How can a binder bury exposed hydrophobic side chains while satisfying the charges and backbone polar groups around them? That is the problem posed by this site on a response regulator transcription factor from an uncultured Acetatifactor species.

Target sequence, possibly a single domain: CGSSERDSMDRTGGAPRVLIIDDDPFKKIGIQKALEFCGVREIVKAKNQQMGFDIIYAGQRDEKPVELIVTDMNYPLDSGMPEDPDAGFRLIERLRRENLEIPVIICSSLNYNVPEILGCVWYNELCDMNGEFRKILERFRKA

Starting binder, a helical miniprotein of 89 residues: PQRELRQLRRMIERSEQILEEAEAGGIPEEMLEAYRAARDARRDAREVYRELRDGADLEELLDIVDELYDAINEYHRAKREYEEAQAQQ

This is the structural model for those sequences.
Amino acid sequence: CGSSERDSMDRTGGAPRVLIIDDDPFKKIGIQKALEFCGVREIVKAKNQQMGFDIIYAGQRDEKPVELIVTDMNYPLDSGMPEDPDAGFRLIERLRRENLEIPVIICSSLNYNVPEILGCVWYNELCDMNGEFRKILERFRKA
Amino acid sequence: PQRELRQLRRMIERSEQILEEAEAGGIPEEMLEAYRAARDARRDAREVYRELRDGADLEELLDIVDELYDAINEYHRAKREYEEAQAQQ
């Protein structure tokens, strides 16, 4: 919160480190490109929720924390498990339970009115997500 | 691999819808380069789809999806800028 080293060259380290949790590899490409359009340079990906939390905690140990999560609603909670249709809700509940204050964006084919998320980006194949992510990230930066 | 091929087919169909809408409205000169790149990327994706139906290579699928996103996202950007310029008139 006290960093004054942000500048017009946010691509060097002022942008947040973002974790994408989604088991759809094609969709993750689309999300990554939208985040890169918005200036995000460090993107890590997980195909299930446990892998996502492993990444979160590794980042904390390494002093390179995940600062933002983009999550789908439907993905496996762990390796070898079937898709859970409420995985995004369980993610938000677990973050709260474990006292992890990481903002969450839901990116899904359905719109969700969920308290405590930074925003929701509607997804359809090849839809234009750049503007929606930019609007949400502008709020994140002002907060 | 069959799931990923079905996904690629849907993305090709979505790109067809985007291009058909663009063609129906007439393509402004400012958008011609982006339109042609998107058209060519859809064609390339269709060729890859045909070649990989019998034995999908995930890396090749990811490569063509990456290229399709790049071209369609550039088309979206060009369209948004054109529409914003029109709204200022």
């Amino acid at each position: 919160c006290g960093s004054s080293e942000r500048d017009s060259m946010d691509r060097t380290g002022g942008a947040p480190r973002v974790l994408i949790i989604d088991d759809d590899p094609f969709k993750k490409i689309g999300i990554q490109k939208a985040l890169e359009f918005c200036g995000v340079r460090e993107i890590v990906k997980a195909k299930n929720q446990q892998m996502g939390f492993d990444i979160i905690y590794a980042g904390q140990r390494d002093e390179k924390p995940v600062e933002l999560i983009v999550t789908d609603m439907n993905y496996p909670l762990d390796s070898g498990m079937p898709e859970d249709p409420d995985a995004g809700f369980r993610l938000i509940e677990r973050l709260r339970r474990e006292n992890l204050e990481i903002p969450v964006i839901i990116c899904s084919s359905l719109n969700y009115n969920v308290p405590e998320i930074l925003g929701c980006v509607w997804y359809n194949e090849l839809c234009d997500m750049n503007g929606e992510f930019r609007k949400i990230l502008e709020r994140f930066r002002k907060a | 691999p069959q799931r990923e091929l079905r996904q690629l087919r849907r993305m090709i169909e979505r790109s067809e819808q985007i291009l058909e809408e663009a063609e129906a409205g007439g393509i402004p000169e400012e958008m011609l380069e982006a339109y042609r790149a998107a058209r060519d990327a859809r064609r390339d994706a269709r060729e890859v789809y045909r070649e990989l139906r019998d034995g999908a290579d995930l890396e090749e699928l990811l490569d063509i999806v990456d290229e399709l996103y790049d071209a369609i996202n550039e088309y979206h950007r060009a369209k948004r800028e054109y529409e914003e310029a029109q709204a200022q008139q």

Binder helices 1 and 3 face the target's hydrophobic F26, I29 and L126, which are flanked by acidic loops and K33. Every structure here is computed, and every statement about binding comes from a prediction, not a measurement. Substitutions are always in the binder, and each variant is built on and compared with the running best, initially the starting design.

## Variant 1

What do Q7W and L8M do in helix 1?

Prediction: Together they are expected to help. Q7 hydrogen-bonds to target D24 and touches F26; tryptophan gives up that bond but spreads over D23, D24, P25 and F26. Position 8 only grazes F26 either way. The broad ring may explain the gain, though neither substitution is tested alone. Both enter the running best.

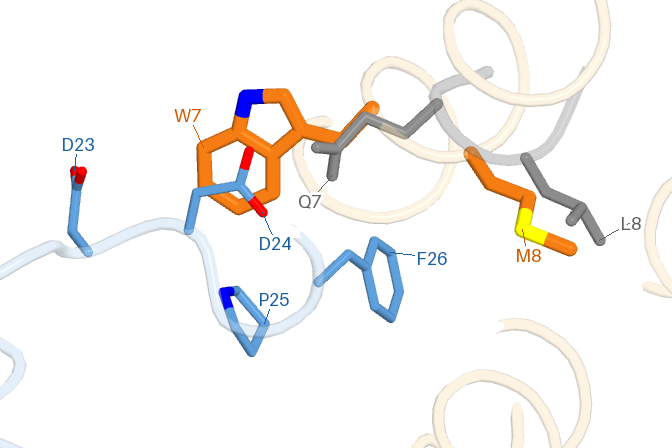
Q7W and L8M near target D23, D24, P25 and F26, with old side chains gray, new ones orange and target residues blue. In every panel, a dashed line is a polar contact in that particular model; a bond that most other predictions lack is treated as absent in the text.

## Variant 2

How does H76F, in helix 3, fare?

Prediction: It comes out behind. Histidine hydrogen-bonds to the backbone of target L126 and rests against D128. Phenylalanine has no polar atoms to offer and hardly reaches either residue, which probably explains the loss. H76 stays.

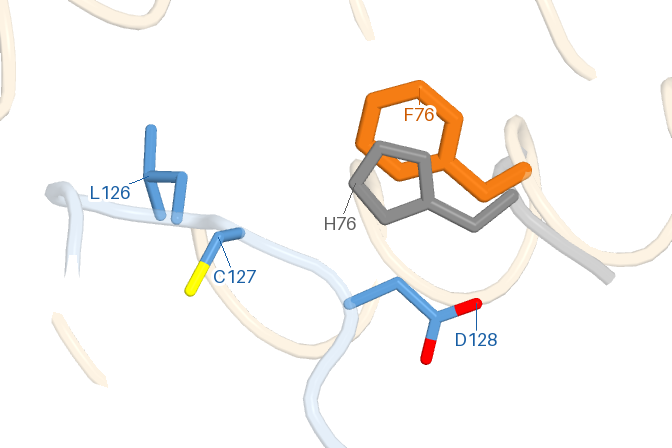
H76F beside target L126, C127 and D128.

## Variant 3

What follows from E4Q in helix 1?

Prediction: Predicted affinity increases. Glutamine keeps glutamate's contact with target F26 and adds a hydrogen bond to D24. Replacing a negative charge with a hydrogen-bond donor plausibly suits this acidic loop. Binder W7 also shifts toward target Y123 and N124, hydrogen-bonding to Y123. Q4 joins the running best.

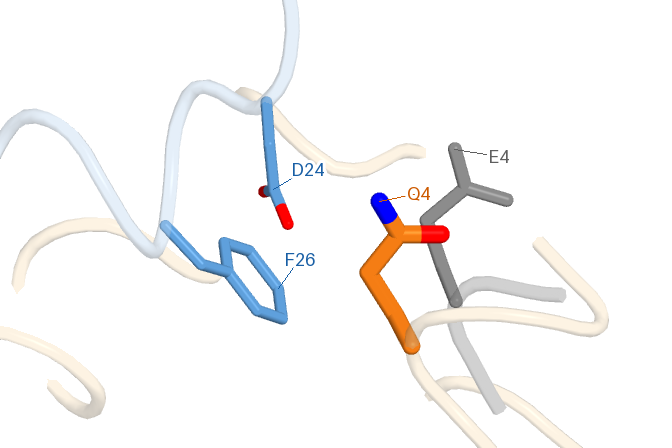
E4Q near target D24 and F26, with the old binder laid onto the new pose.

## Variant 4

What happens with W7T in helix 1 and L58K in helix 3?

Prediction: The pair is predicted to diminish binding sharply. W7 lies along target Y123, N124 and E125, whereas the small threonine touches only F26. L58 covers target P25 and F26, but lysine finds no stable partner. Binder Q4 also loses its bond to target D24. These losses may add up, and the running best is unchanged.

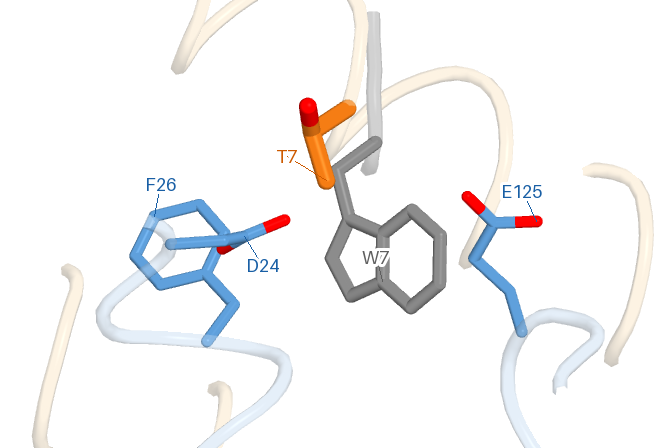
W7T with target D24, F26 and E125, the old binder superimposed on the new pose.

## Variant 5

What is the effect of R3H in helix 1 with E59D in helix 3?

Prediction: They are expected to hurt. R3 forms salt bridges with target D23 and E83, while the shorter, mostly neutral histidine just brushes E83. Position 59 has no lasting target contact either way, so the lost charge pairing is the likelier cause. Neither is kept.

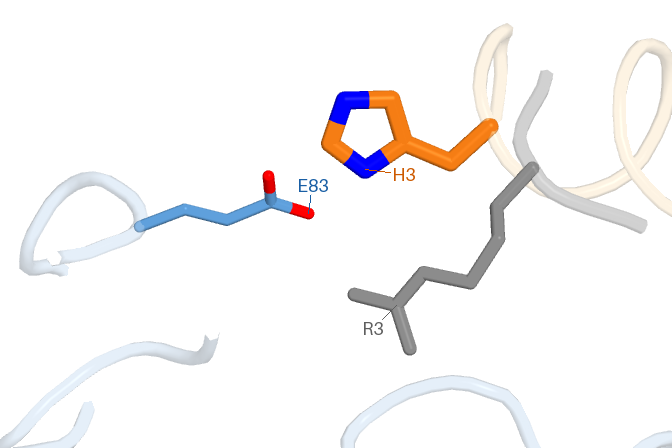
R3H near target E83, with the old binder laid onto the new pose.

## Variant 6

What if W7T and L58K are combined with E51R in helix 2 and H76N in helix 3?

Prediction: This combination is predicted to boost binding. T7 keeps a contact with target Y123, though not tryptophan's hydrogen bond, and K58 now lies against P25 and F26 as leucine does. N76 hydrogen-bonds to the target backbone at L126 and C127, as histidine does in the running best. Position 51 stays clear of the target.

The contrast with variant 4 points to E51R, H76N or both, but the contacts do not explain the reversal. All four substitutions are carried forward.

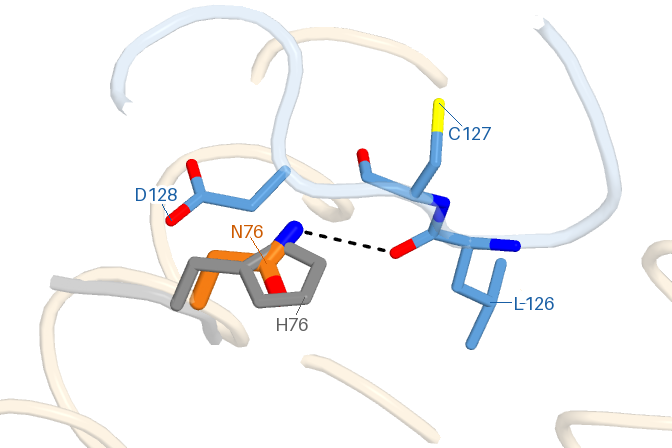
H76N beside target L126, C127 and D128.

## Variant 7

How do Q4K in helix 1 and N76Y in helix 3 compare?

Prediction: They come out far behind. K4 turns the hydrogen bond with target D24 into a salt bridge, but binder R3 loses its own to target D23. Y76 keeps the backbone bond to target L126 and loses the one to C127, perhaps because the ring is too bulky. Either substitution could be responsible, and both are dropped.

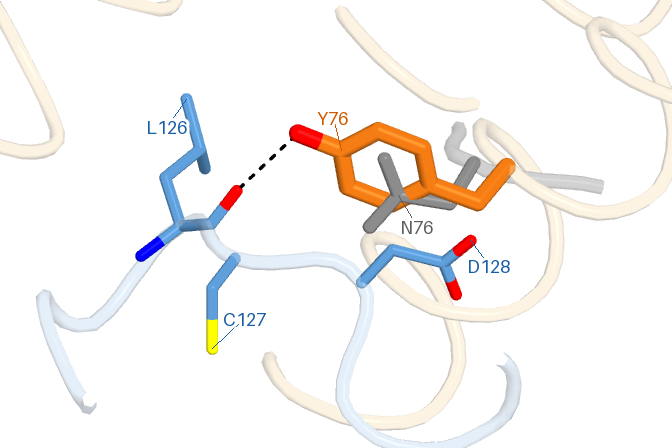
N76Y against target L126, C127 and D128.

## Variant 8

What do K58R and L61Y do in helix 3?

Prediction: Predicted affinity decreases steeply, and the binder has no reliable placement. In the running best, both positions touch target F26, and K58 also meets P25. Larger side chains may crowd this patch, but there are no trustworthy new contacts to check. K58 and L61 remain.

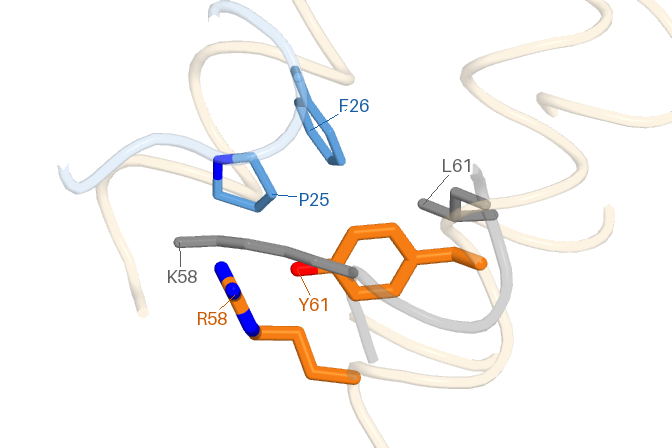
K58R and L61Y near target P25 and F26.

## Variant 9

What comes of M11I in helix 1 with N73F in helix 3?

Prediction: The pair is predicted to be very harmful. M11 touches target E125 and L126; the branched isoleucine reaches only L126. N73 skims target K33 and N130, whereas phenylalanine presses against both, plus A34 and M129. Meanwhile binder Y69 loses target M129 and binder I72 loses target L126, so the new contacts may cost better ones. Neither is adopted.

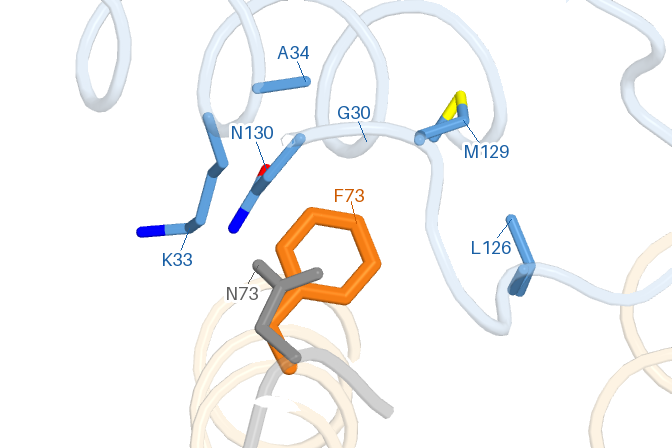
N73F among target G30, K33, A34, L126, M129 and N130.

## Variant 10

How do V48K in helix 2 and D70V in helix 3 fare?

Prediction: They are expected to hurt badly, and the modelled docking becomes uncertain. V48 touches target F26, and D70 forms a salt bridge with target K33. Putting a charge at a hydrophobic contact and removing one from an ion pair could each be costly. The running best stands.

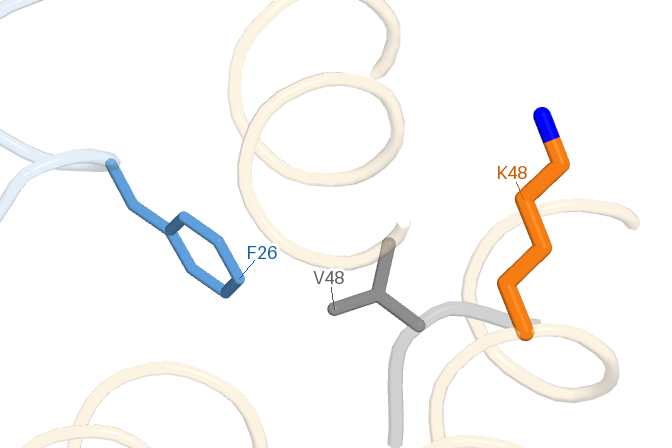
V48K near target F26, with the variant laid onto the earlier design's pose.

## Variant 11

What does N76M do on its own in helix 3?

Prediction: It is predicted to diminish binding greatly. Methionine touches target C127 but cannot reproduce asparagine's hydrogen bonds to the L126 and C127 backbone. As with H76F, the inference is that this loop needs a polar partner. N76 stays.

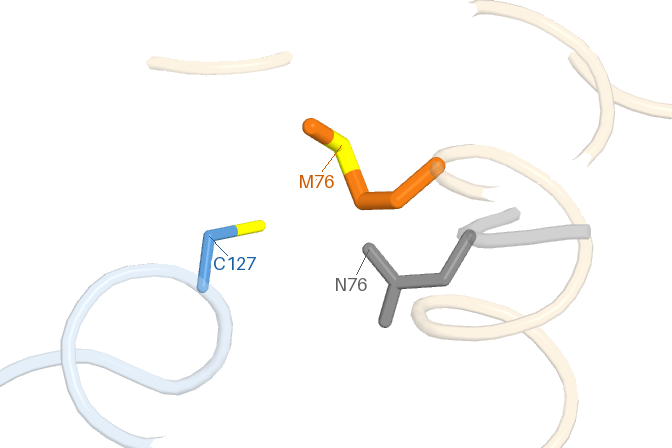
N76M beside target C127, the old binder superimposed on the new pose.

## Variant 12

What about I18L in helix 1 with N76D in helix 3?

Prediction: Predicted affinity decreases substantially. Position 18 loses only a glancing contact with target L126. Aspartate matches asparagine in size but lacks its donor group, so the backbone bonds disappear and a negative charge sits near target D128. N76D is the likelier cause, though it is not isolated. Both are discarded.

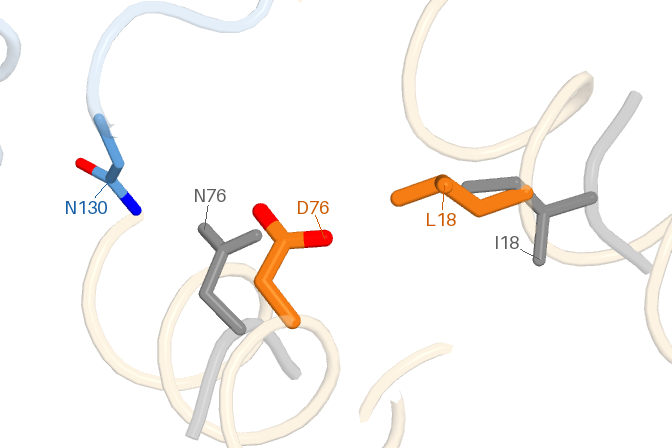
N76D and I18L with target N130, the old binder laid onto the new pose.

## Variant 13

What is the effect of D66E in helix 3?

Prediction: It comes out far behind. Glutamate keeps both the contact and the salt bridge with target K33. Elsewhere, binder R10 gains a contact with target E125 as M11 loses one. The extra methylene may fit poorly, but the contacts do not explain so large a loss. D66 is retained.

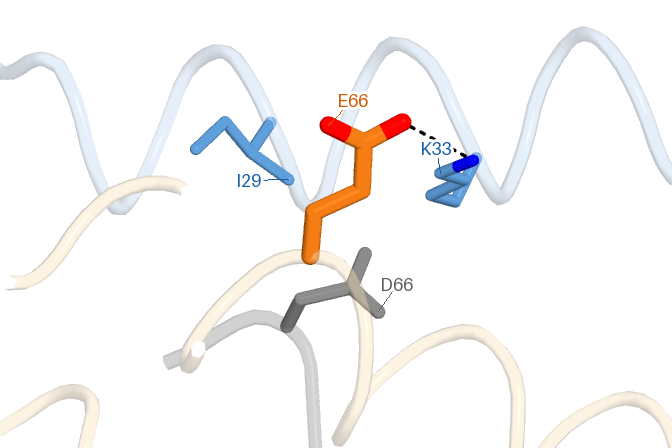
D66E near target I29 and K33.

## Variant 14

What happens with R14M in helix 1 plus L61D, Y69R and I72M in helix 3?

Prediction: The set is predicted to be severely harmful, leaving no dependable model of the complex. In the running best, R14 and I72 touch target L126, and L61 touches F26. Y69 spans target I29, G30, K33 and M129 and hydrogen-bonds to Y123. New charges at 61 and 69 plausibly disrupt this largely nonpolar core, but the individual effects are unknown. None is kept.

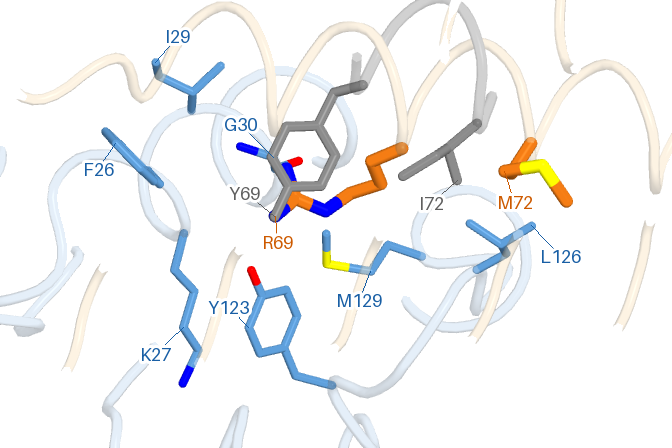
Y69R and I72M near target F26, I29, Y123 and L126, with the variant laid onto the earlier design's pose.

## Variant 15

How do D66S and E67R, both in helix 3, compare?

Prediction: They are predicted to be harmless, with no clear gain. Serine replaces the salt bridge to target K33 with a hydrogen bond, and position 67 has no persistent target contact. Alongside D66E, this suggests that a short side chain matters more than charge at 66, unless R67 compensates. The running best is unchanged.

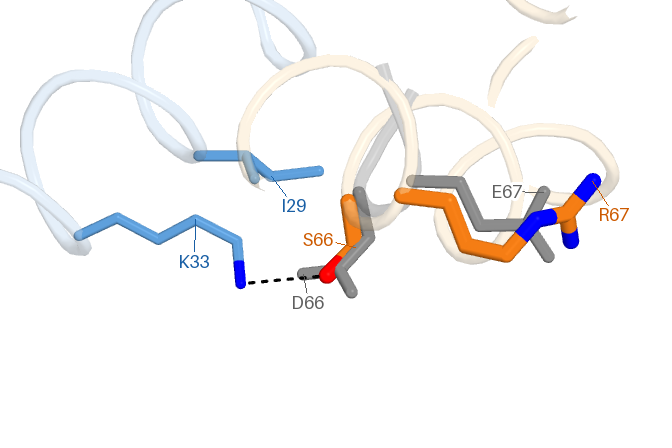
D66S and E67R near target I29 and K33.

## Variant 16

What follows from R3I, M8Q and R14E in helix 1 with N73Y in helix 3?

Prediction: They are expected to hurt greatly, and the binder cannot be placed with confidence. I3 cannot make arginine's salt bridges with target D23 and E83, and E14 would put an acid near target E125. M8 and N73 make only marginal contacts in the running best. Charge mismatch is a plausible but unisolated cause, and none is adopted.

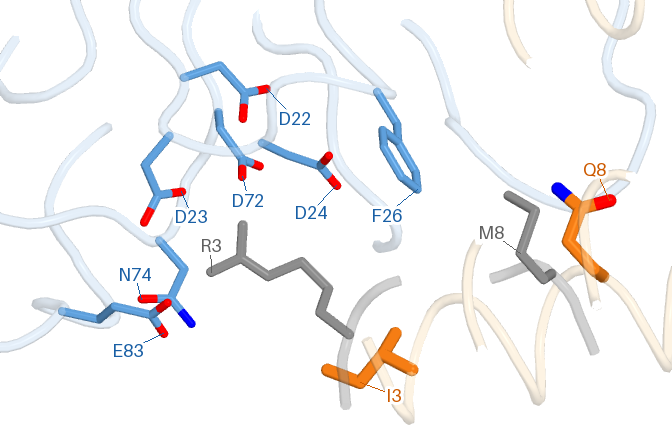
R3I and M8Q near target D23, D24, F26 and E83, with the variant laid onto the earlier design's pose.

## What the target wants

The best design overall is variant 6, which carries E4Q, Q7T, L8M, E51R, L58K and H76N. It comes out far ahead of the start in the prediction, with a confidently modelled interface.

Final sequence: PQRQLRTMRRMIERSEQILEEAEAGGIPEEMLEAYRAARDARRDAREVYRRLRDGADKEELLDIVDELYDAINEYNRAKREYEEAQAQQ

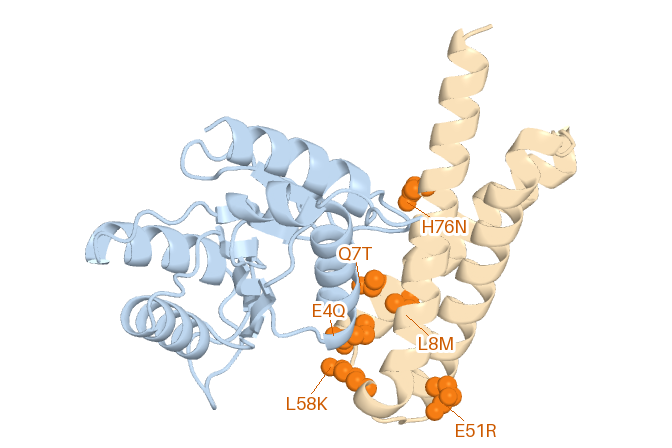
The final complex, with the target pale blue, the binder pale orange and side chains that differ from the start as orange spheres.

The predictions favor a hydrophobic center. Binder V48, L52, L61, L62 and V65 gather around target F26, M11 and I72 meet target L126, and Y69 bridges target I29 and Y123. Variants that bring charge or larger rings into this center fare poorly, though always alongside other substitutions. Positions 7 and 58 are less strict, accepting threonine and lysine in one context but not another.

At the rim, the predictions favor matched polar groups: arginine at binder position 3 for target D23 and E83, glutamine at 4 for target D24, and a compact hydrogen-bond donor at 76 for the target's L126 and C127 backbone. Binder D66 and D70 pair with target K33, and binder R80 with target D128. They argue against nonpolar residues at 76, probably against acids facing the acidic loops, and against lengthening D66 to glutamate, even with its salt bridge preserved.